Q: The target is an HTH arsR-type domain-containing protein from Eubacteriales: MLEAETTDSLSKLFKVLGDPTRIKILWALNVHDLCVLDICEVLGMTKSAVSHQLGTLKEAKLVKARREGKEVYYSLDDEHVKEIFETGIVHVSHRCKADF

The starting binder is an antibody Fv: VH: QITLKESGPTLVKPTQTLTLTCTFSGFSLDTSGRSLSWIRQPPGKALEWLASILVRDLKLYNPSLKSRLTVTKDTSKNQVVLTMTNMDPVDTATYYCARVEIGSFAYWGQGTLVTVSS VL: DIQMTQSPSSLSTSVGDRVTITCRASQDIDDDLAWYQQKPGKAPKLLIYDATSLQSGVASRFSGSGSGTDFTFTISSLQPEDVATYFCQQHFFGLRTFGQGTKLEIK

Co-folded model of the target and the binder:
């Protein structure tokens, strides 16, 4: 039997993942850890929009931040986040080609 | 010490291809937020951004010049190379290599004047 | 394309005077604006980033203000070594464009 706390956490996780913009950010971070400004340049987004999305992803424990000097770098929170994302890509590729 | 230095020809004939090399030291382009850019300045005129190369070989180009520009990097040599095709006398300028920090060009090379004439 | 319009195009004033230079963006660029100093034959030097933040090693007499479309660069008390061309630059939307510059001289 799945515990209620785990059910709630898993539900929240998938709700956060259910956004195309957040998926693009997660894929960019899967390639390399990035500062906010490089995410903006890669995805063609404003700084305020990216920062807002990173806040949502960080609250969901999908990304983590690391400060070095003046720069803040984001990465995927752990290897399980990476595995979930990559498994999802494999699954959708069976039905149609996924493009990023 | 972070250093940047532009090298390449100082005289190019119209229609020829310009190739400039930026040799850098004191940092790695494999770290996000340290994109390297090419910027030019015609004599007595405003600066114009040409191209940037980011981590993982991601590239951005000035849309008005995109068809003429190619930027590549060689991390083993700490070099970034700009290629600009079909040069014209209006392209006469000082060409700078610069590195971004917190979104702005905090580090600049000395620049190299490229003259395009018959 | 985001155009940056500076004013004035040139300025002549006295040592110790307060200097004000403005930059206007053709659209809202938030605080994605930098100010540079360039002396003849030299590469630009970054003075102010993110509209208001002083770059490390830059004298405190230099400052910036504004957000959105209207930005101001100030030298609180002009020094002889501040004779240069000053220009703004935006980095909103990945496209980087520069103002045409303001030539500052001492009369």
């Amino acid at each position: 039997m799945l515990e209620a706390e785990t059910t709630d956490s898993l539900s929240k996780l998938f709700k956060v993942l259910g956004d195309p913009t957040r998926i693009k950010i997660l894929w960019a971070l899967n390639v390399h850890d990035l500062c906010v400004l490089d995410i903006c340049e890669v995805l063609g987004m404003t700084k305020s929009a990216v920062s807002h999305q990173l806040g949502t992803l960080k609250e969901a424990k999908l990304v983590k931040a690391r400060r070095e000097g003046k720069e803040v770098y984001y990465s995927l929170d752990d290897e399980h986040v990476k595995e979930i994302f990559e498994t999802g890509i494999v699954h959708v590729s069976h039905r149609c080609k996924a493009d990023f | 010490q972070i250093t940047l230095k532009e090298s390449g020809p100082t005289l190019v004939k119209p229609t020829q291809t310009l190739t400039l090399t930026c040799t850098f030291s004191g940092f790695s382009l494999d770290t996000s937020g340290r994109s390297l850019s090419w910027i030019r300045q015609p004599p007595g005129k405003a600066l114009e951004w040409l191209a940037s190369i980011l981590v993982r070989d991601l590239k951005l180009y000035n849309p008005s010049l995109k068809s003429r520009l190619t930027v590549t990097k060689d991390t083993s040599k700490n070099q970034v190379v700009l290629t600009m095709t079909n040069m014209d006398p209006v392209d006469t300028a000082t060409y700078y290599c610069a590195r971004v920090e917190i979104g702005s060009f905090a580090y600049w090379g000395q620049g190299t004047l490229v003259t395009v004439s018959s | 394309d985001i155009q940056m319009t500076q004013s004035p195009s040139s300025l002549s004033t006295s040592v110790g005077d307060r200097v004000t230079i403005t930059c206007r963006a053709s659209q809202d660029i938030d605080d994605d604006l930098a100010w540079y100093q360039q002396k003849p034959g030299k590469a630009p030097k970054l003075l102010i980033y993110d509209a208001t933040s002083l770059q490390s090693g830059v004298a405190s007499r230099f400052s910036g203000s504004g957000s959105g479309t209207d930005f101001t660069f100030t030298i609180s008390s002009l020094q002889p070594e501040d004779v240069a061309t000053y220009f703004c630059q935006q980095h909103f939307f990945g496209l980087r464009t520069f103002g045409q510059g303001t030539k500052l001289e001492i009369k």

Which part of the target matters here?

A: The site includes helix residues Trp27, Ala28, Val31, Asp38, Glu41, Val42 and Lys47, loop residues His32 to Cys35, Gly44 to Thr46 and Lys70, and strand residues Glu71 and Tyr73. Antibody residues take H: for heavy or L: for light and are numbered sequentially along each chain; unprefixed residues are the target's. All structures and changes in binding are computed, not measured.

Q: What does H:L54G/L:D50Y do to the starting design?

A: It reduces predicted binding. CDR-H2 loses a hydrophobic side chain while CDR-L2 trades an acid for an aromatic ring. Neither the start nor this design has a reliable modelled position on the target, so contacts cannot explain the result.

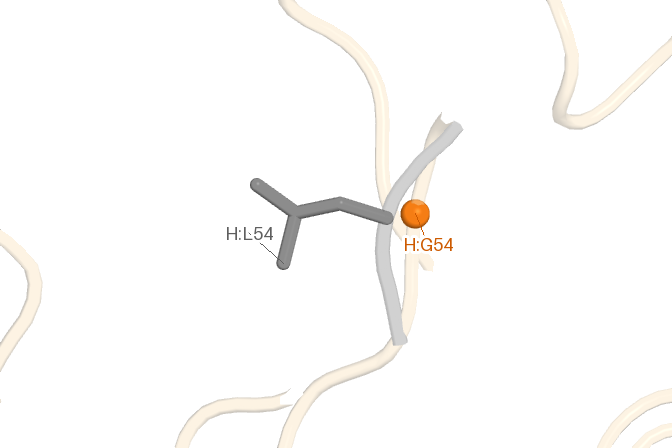
H:L54G, with the old binder laid onto the new pose, the old side chain gray and the new orange; target residues, blue in close-ups, are too distant to draw. Each close-up shows one of several predicted models, with close polar atoms joined by dashes; some don't hold up in repeat predictions, and the text doesn't count them.

Q: What about H:S32L in CDR-H1?

A: Predicted affinity falls. Leucine replaces a small hydrogen-bonding side chain with a larger nonpolar one, but the binder's placement remains uncertain.

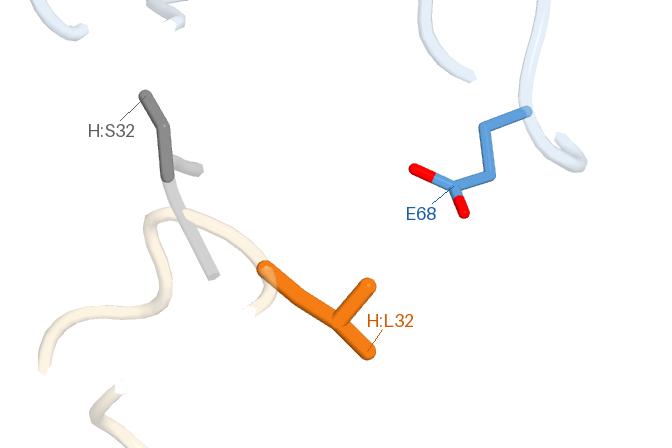
H:S32L and target Glu68, with the old binder laid onto the new pose.

Q: And H:D30L/H:S32N, in the same loop?

A: That design ranks lower than the start. It removes a charge and turns a hydroxyl into an amide, with no dependable pose to show which matters.

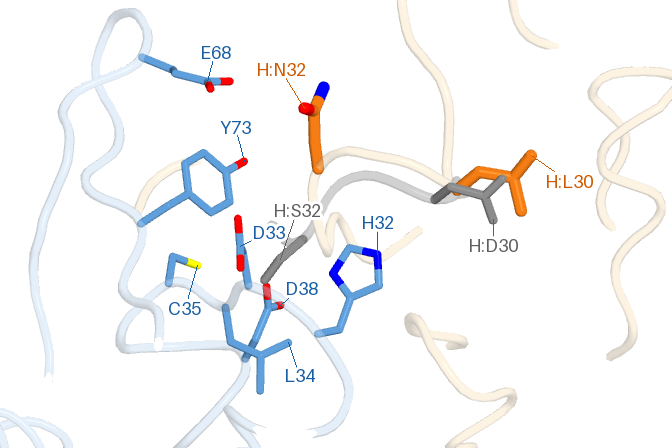
H:D30L/H:S32N with target His32 to Cys35, Asp38, Glu68 and Tyr73.

Q: How does H:E101A fare?

A: The swap is predicted to be damaging. It strips an acidic group from CDR-H3, though the complex is too uncertain to say why that hurts.

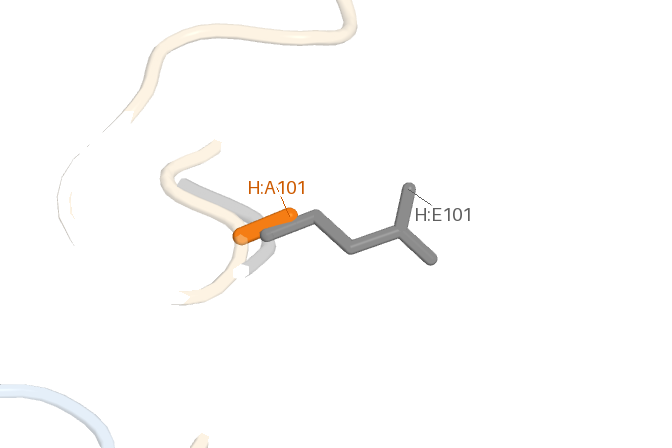
H:E101A, with the old binder laid onto the new pose and no target residue near enough to draw.

Q: What happens with H:L60F?

A: Predicted binding is about unchanged, so the start remains the best design so far. The new CDR-H2 ring rests against Glu41 without an evident benefit.

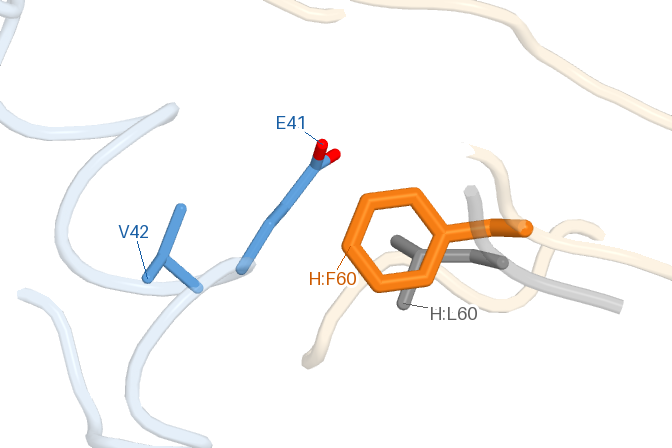
H:L60F with target Glu41 and Val42.

Q: And H:I102V/L:F92Y?

A: The pair is predicted to be tolerated, but brings no gain and is not kept. Both swaps are conservative, trimming a carbon from CDR-H3 and adding a hydroxyl to CDR-L3. The binding position stays unresolved.

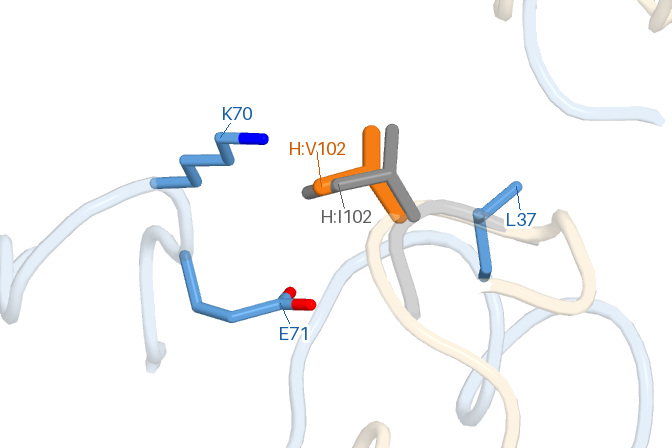
H:I102V with target Leu37, Lys70 and Glu71.

Q: What does H:L58F do?

A: Predicted affinity rises sharply, making this the best design so far. Where the leucine design has no settled placement, H:Phe58 in CDR-H2 lies against Trp27, Val31 and Val42. These helix residues form a hydrophobic patch, and a broad aromatic ring probably covers it well enough to anchor the antibody.

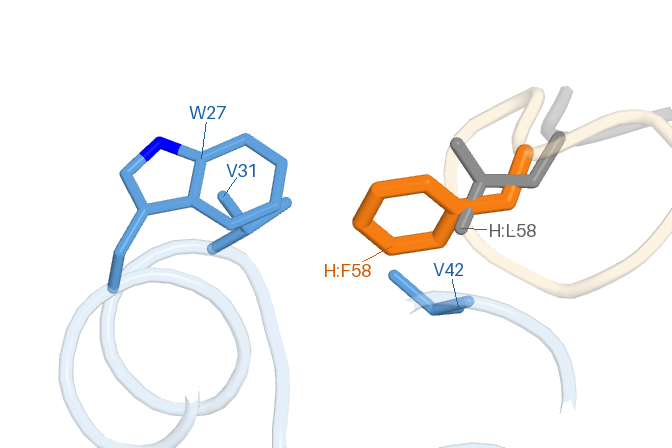
H:L58F with target Trp27, Val31 and Val42.

Q: Building on that, what about H:S32W/L:D31W?

A: Predicted binding is greatly reduced. H:Ser32 ordinarily touches Leu34 and Tyr73 and hydrogen-bonds to Asp38 and the Cys35 backbone, while L:Asp31 forms a salt bridge with Lys47. With the tryptophans, the pose becomes unreliable. Crowding at the serine's position and loss of the charge pair are both plausible causes.

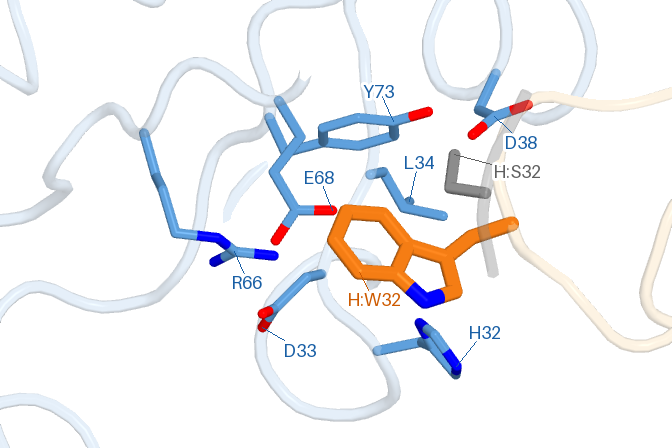
H:S32W with target residues including Leu34, Asp38 and Tyr73.

Q: How does L:D30N/L:D31T compare?

A: It ranks lower than the best design so far. In CDR-L1, L:Asp30 only grazes Lys47, whereas L:Asp31 pairs with its charge. Neither neutral replacement keeps a steady target contact. Losing that attraction seems to outweigh a new hydrogen bond from the H:Ile102 backbone to Glu71.

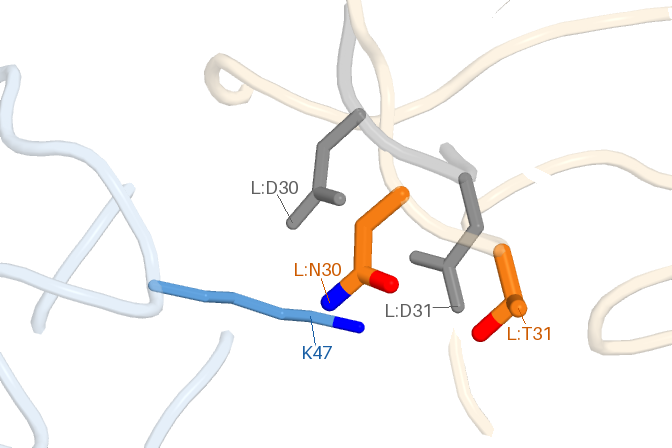
L:D30N/L:D31T with target Lys47.

Q: What is the effect of H:I102N?

A: Predicted affinity falls. Isoleucine sits against Lys70 and Glu71, while asparagine scarcely reaches Glu71. Although those target residues end in charges, their hydrocarbon stems may suit a nonpolar neighbour.

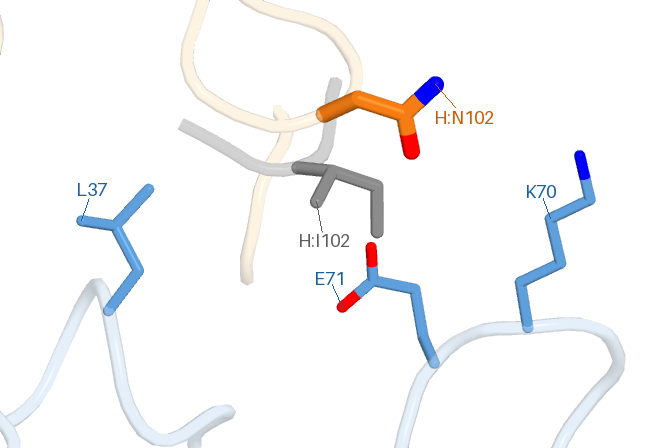
H:I102N with target Leu37, Lys70 and Glu71.

Q: And H:L60R?

A: Predicted binding is essentially unchanged, and leucine stays. Arginine preserves the contact with Glu41 and adds a hydrogen bond to its backbone. Such a bond may only repay the cost of displacing water and restraining a flexible side chain.

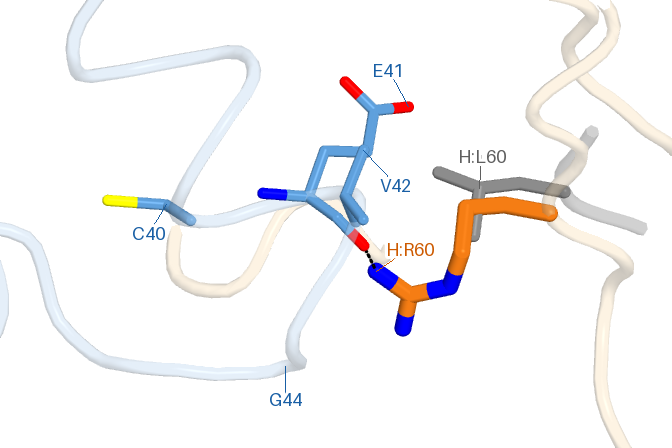
H:L60R with target Cys40, Glu41, Val42 and Gly44.

Q: What comes of H:T31D/H:G33N?

A: The pair is predicted to be severely damaging. Beforehand, H:Thr31 leans on Tyr73 and the H:Gly33 backbone hydrogen-bonds to Asp38; afterwards, the binder cannot be placed reliably. The added acid may be repelled by this acidic stretch of the target, or the loop may need glycine's small size and flexibility. The two effects cannot be separated.

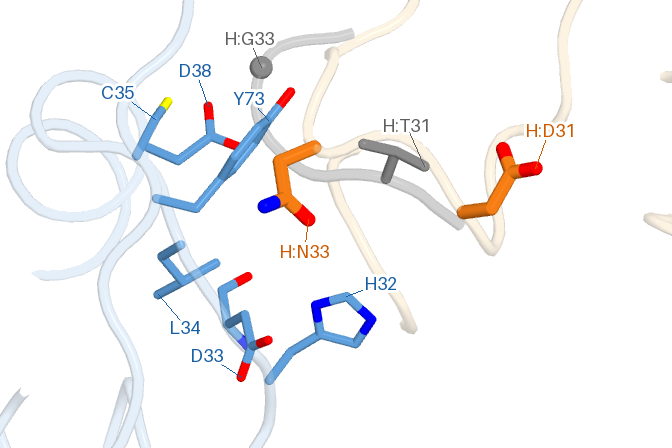
H:T31D/H:G33N laid onto the earlier design's pose, with target His32 to Cys35, Asp38 and Tyr73.

Q: What about L:F93K in CDR-L3?

A: Predicted binding is improved, and the swap joins H:L58F in the best design so far. Lysine keeps phenylalanine's contacts with Gly44 and Met45 but gives up Thr46, and H:Arg56 loses contact with His32. These losses do not explain the gain, though a positive charge might complement the site's acidic residues.

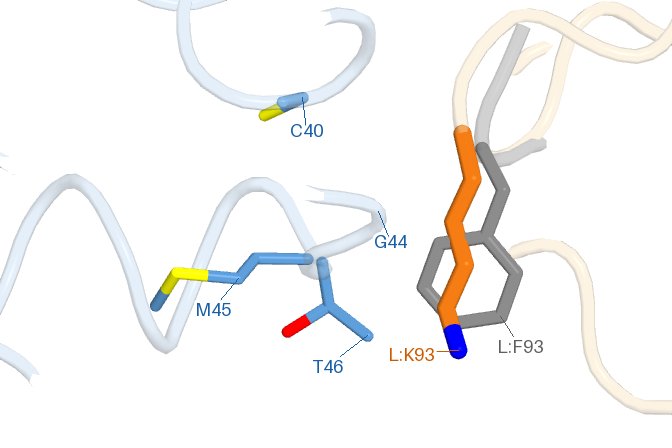
L:F93K with target Cys40, Gly44, Met45 and Thr46.

Q: How does H:F58M do on that background?

A: The design ranks lower. Methionine holds on to Val42 but loses Trp27 and Val31, while H:Arg56 regains His32. Taken with the starting leucine, this suggests that the patch favors a ring's breadth over hydrophobicity alone.

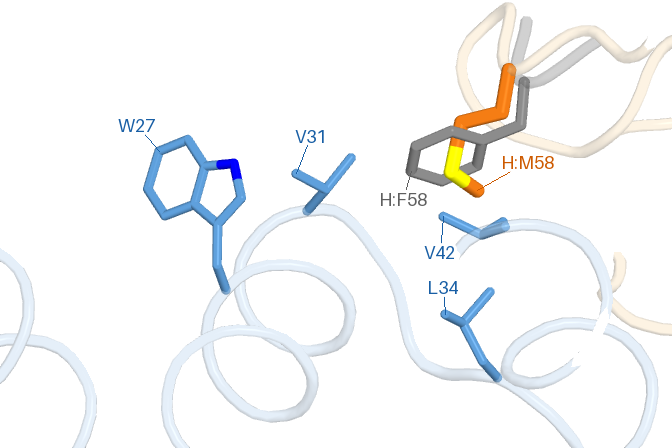
H:F58M with target Trp27, Val31, Leu34 and Val42.

Q: And H:E101I?

A: It reduces predicted binding. Neither side chain steadily touches the target, and although H:Arg56 again meets His32, the contacts offer no clear cause. Since alanine also ranks lower here, the glutamate may help shape CDR-H3.

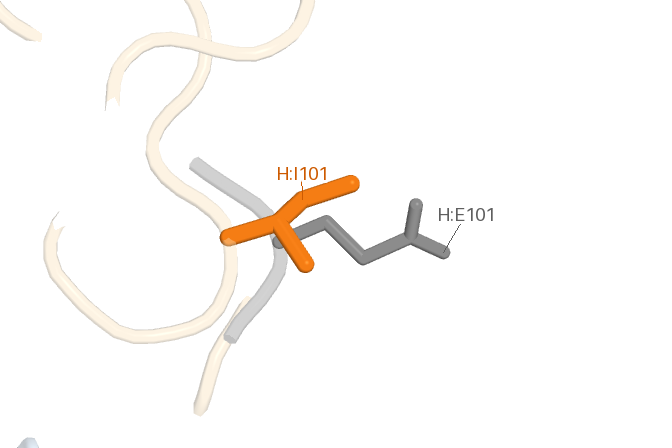
H:E101I, with no target residue close enough to draw.

Q: What does H:D30W change?

A: Predicted affinity falls. The hydrogen bond to His32 survives, as it comes from the binder's backbone, but neighbouring H:Thr31 loses Tyr73. The bulky ring may nudge CDR-H1 out of position.

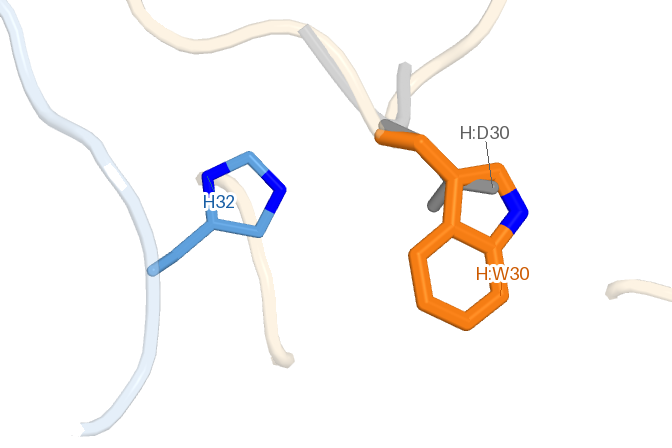
H:D30W with target His32.

Q: How about H:R56G/H:I102L?

A: Together they are predicted to be advantageous, and both are kept. H:Arg56 presses against Val31, whereas glycine only brushes Val31 and His32. H:Leu102 retains isoleucine's contacts with Lys70 and Glu71, and H:Phe58 now reaches Ala28 too. Removing arginine may let that ring settle in, but neither swap can be credited alone.

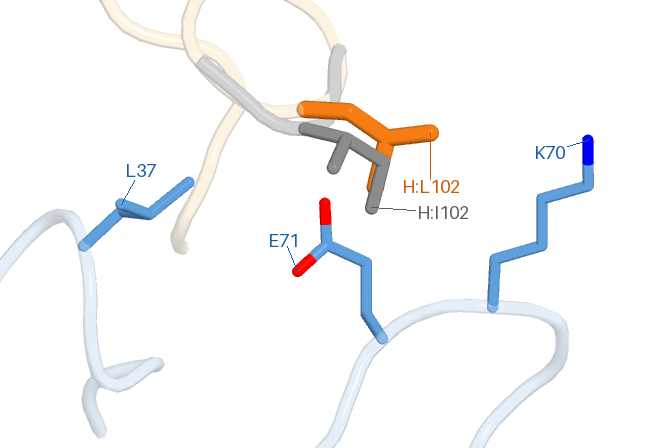
H:I102L with target Leu37, Lys70 and Glu71.

Q: Which design is best overall?

A: The one carrying H:R56G/H:L58F/H:I102L/L:F93K, which ranks far higher than the start and has a confidently modelled interface. Its sequence is: VH: QITLKESGPTLVKPTQTLTLTCTFSGFSLDTSGRSLSWIRQPPGKALEWLASILVGDFKLYNPSLKSRLTVTKDTSKNQVVLTMTNMDPVDTATYYCARVELGSFAYWGQGTLVTVSS VL: DIQMTQSPSSLSTSVGDRVTITCRASQDIDDDLAWYQQKPGKAPKLLIYDATSLQSGVASRFSGSGSGTDFTFTISSLQPEDVATYFCQQHFKGLRTFGQGTKLEIK

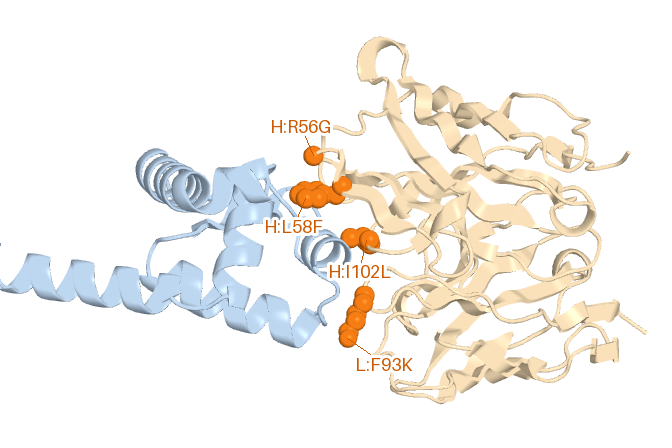
The final complex, with the target pale blue, the binder pale orange and side chains that differ from the start as orange spheres.

Q: So what does this target want from a binder?

A: Above all, the predictions favor an aromatic ring at H:58, where phenylalanine covers Trp27, Ala28, Val31, Leu34 and Val42. They also favor keeping CDR-H1 compact: H:Asp30 bonds to His32 through its backbone, H:Thr31 meets Tyr73, and H:Ser32 and the H:Gly33 backbone hydrogen-bond to Asp38.

The light chain supplies complementary charges in the model, with L:Asp31 and L:Asp32 bridging to Lys47 and L:Arg96 to Glu41, though the last two go unvaried. Lysine is preferred to phenylalanine at L:93. An aliphatic side chain suits H:102 beside Lys70 and Glu71, with leucine favored in combination with H:Gly56, while H:60 accepts leucine, phenylalanine or arginine about equally.

The predictions argue against adding bulk to CDR-H1, neutralizing the acids facing Lys47, putting a polar amide at H:102, or trading H:Glu101 for a nonpolar residue, even though it makes no steady target contact.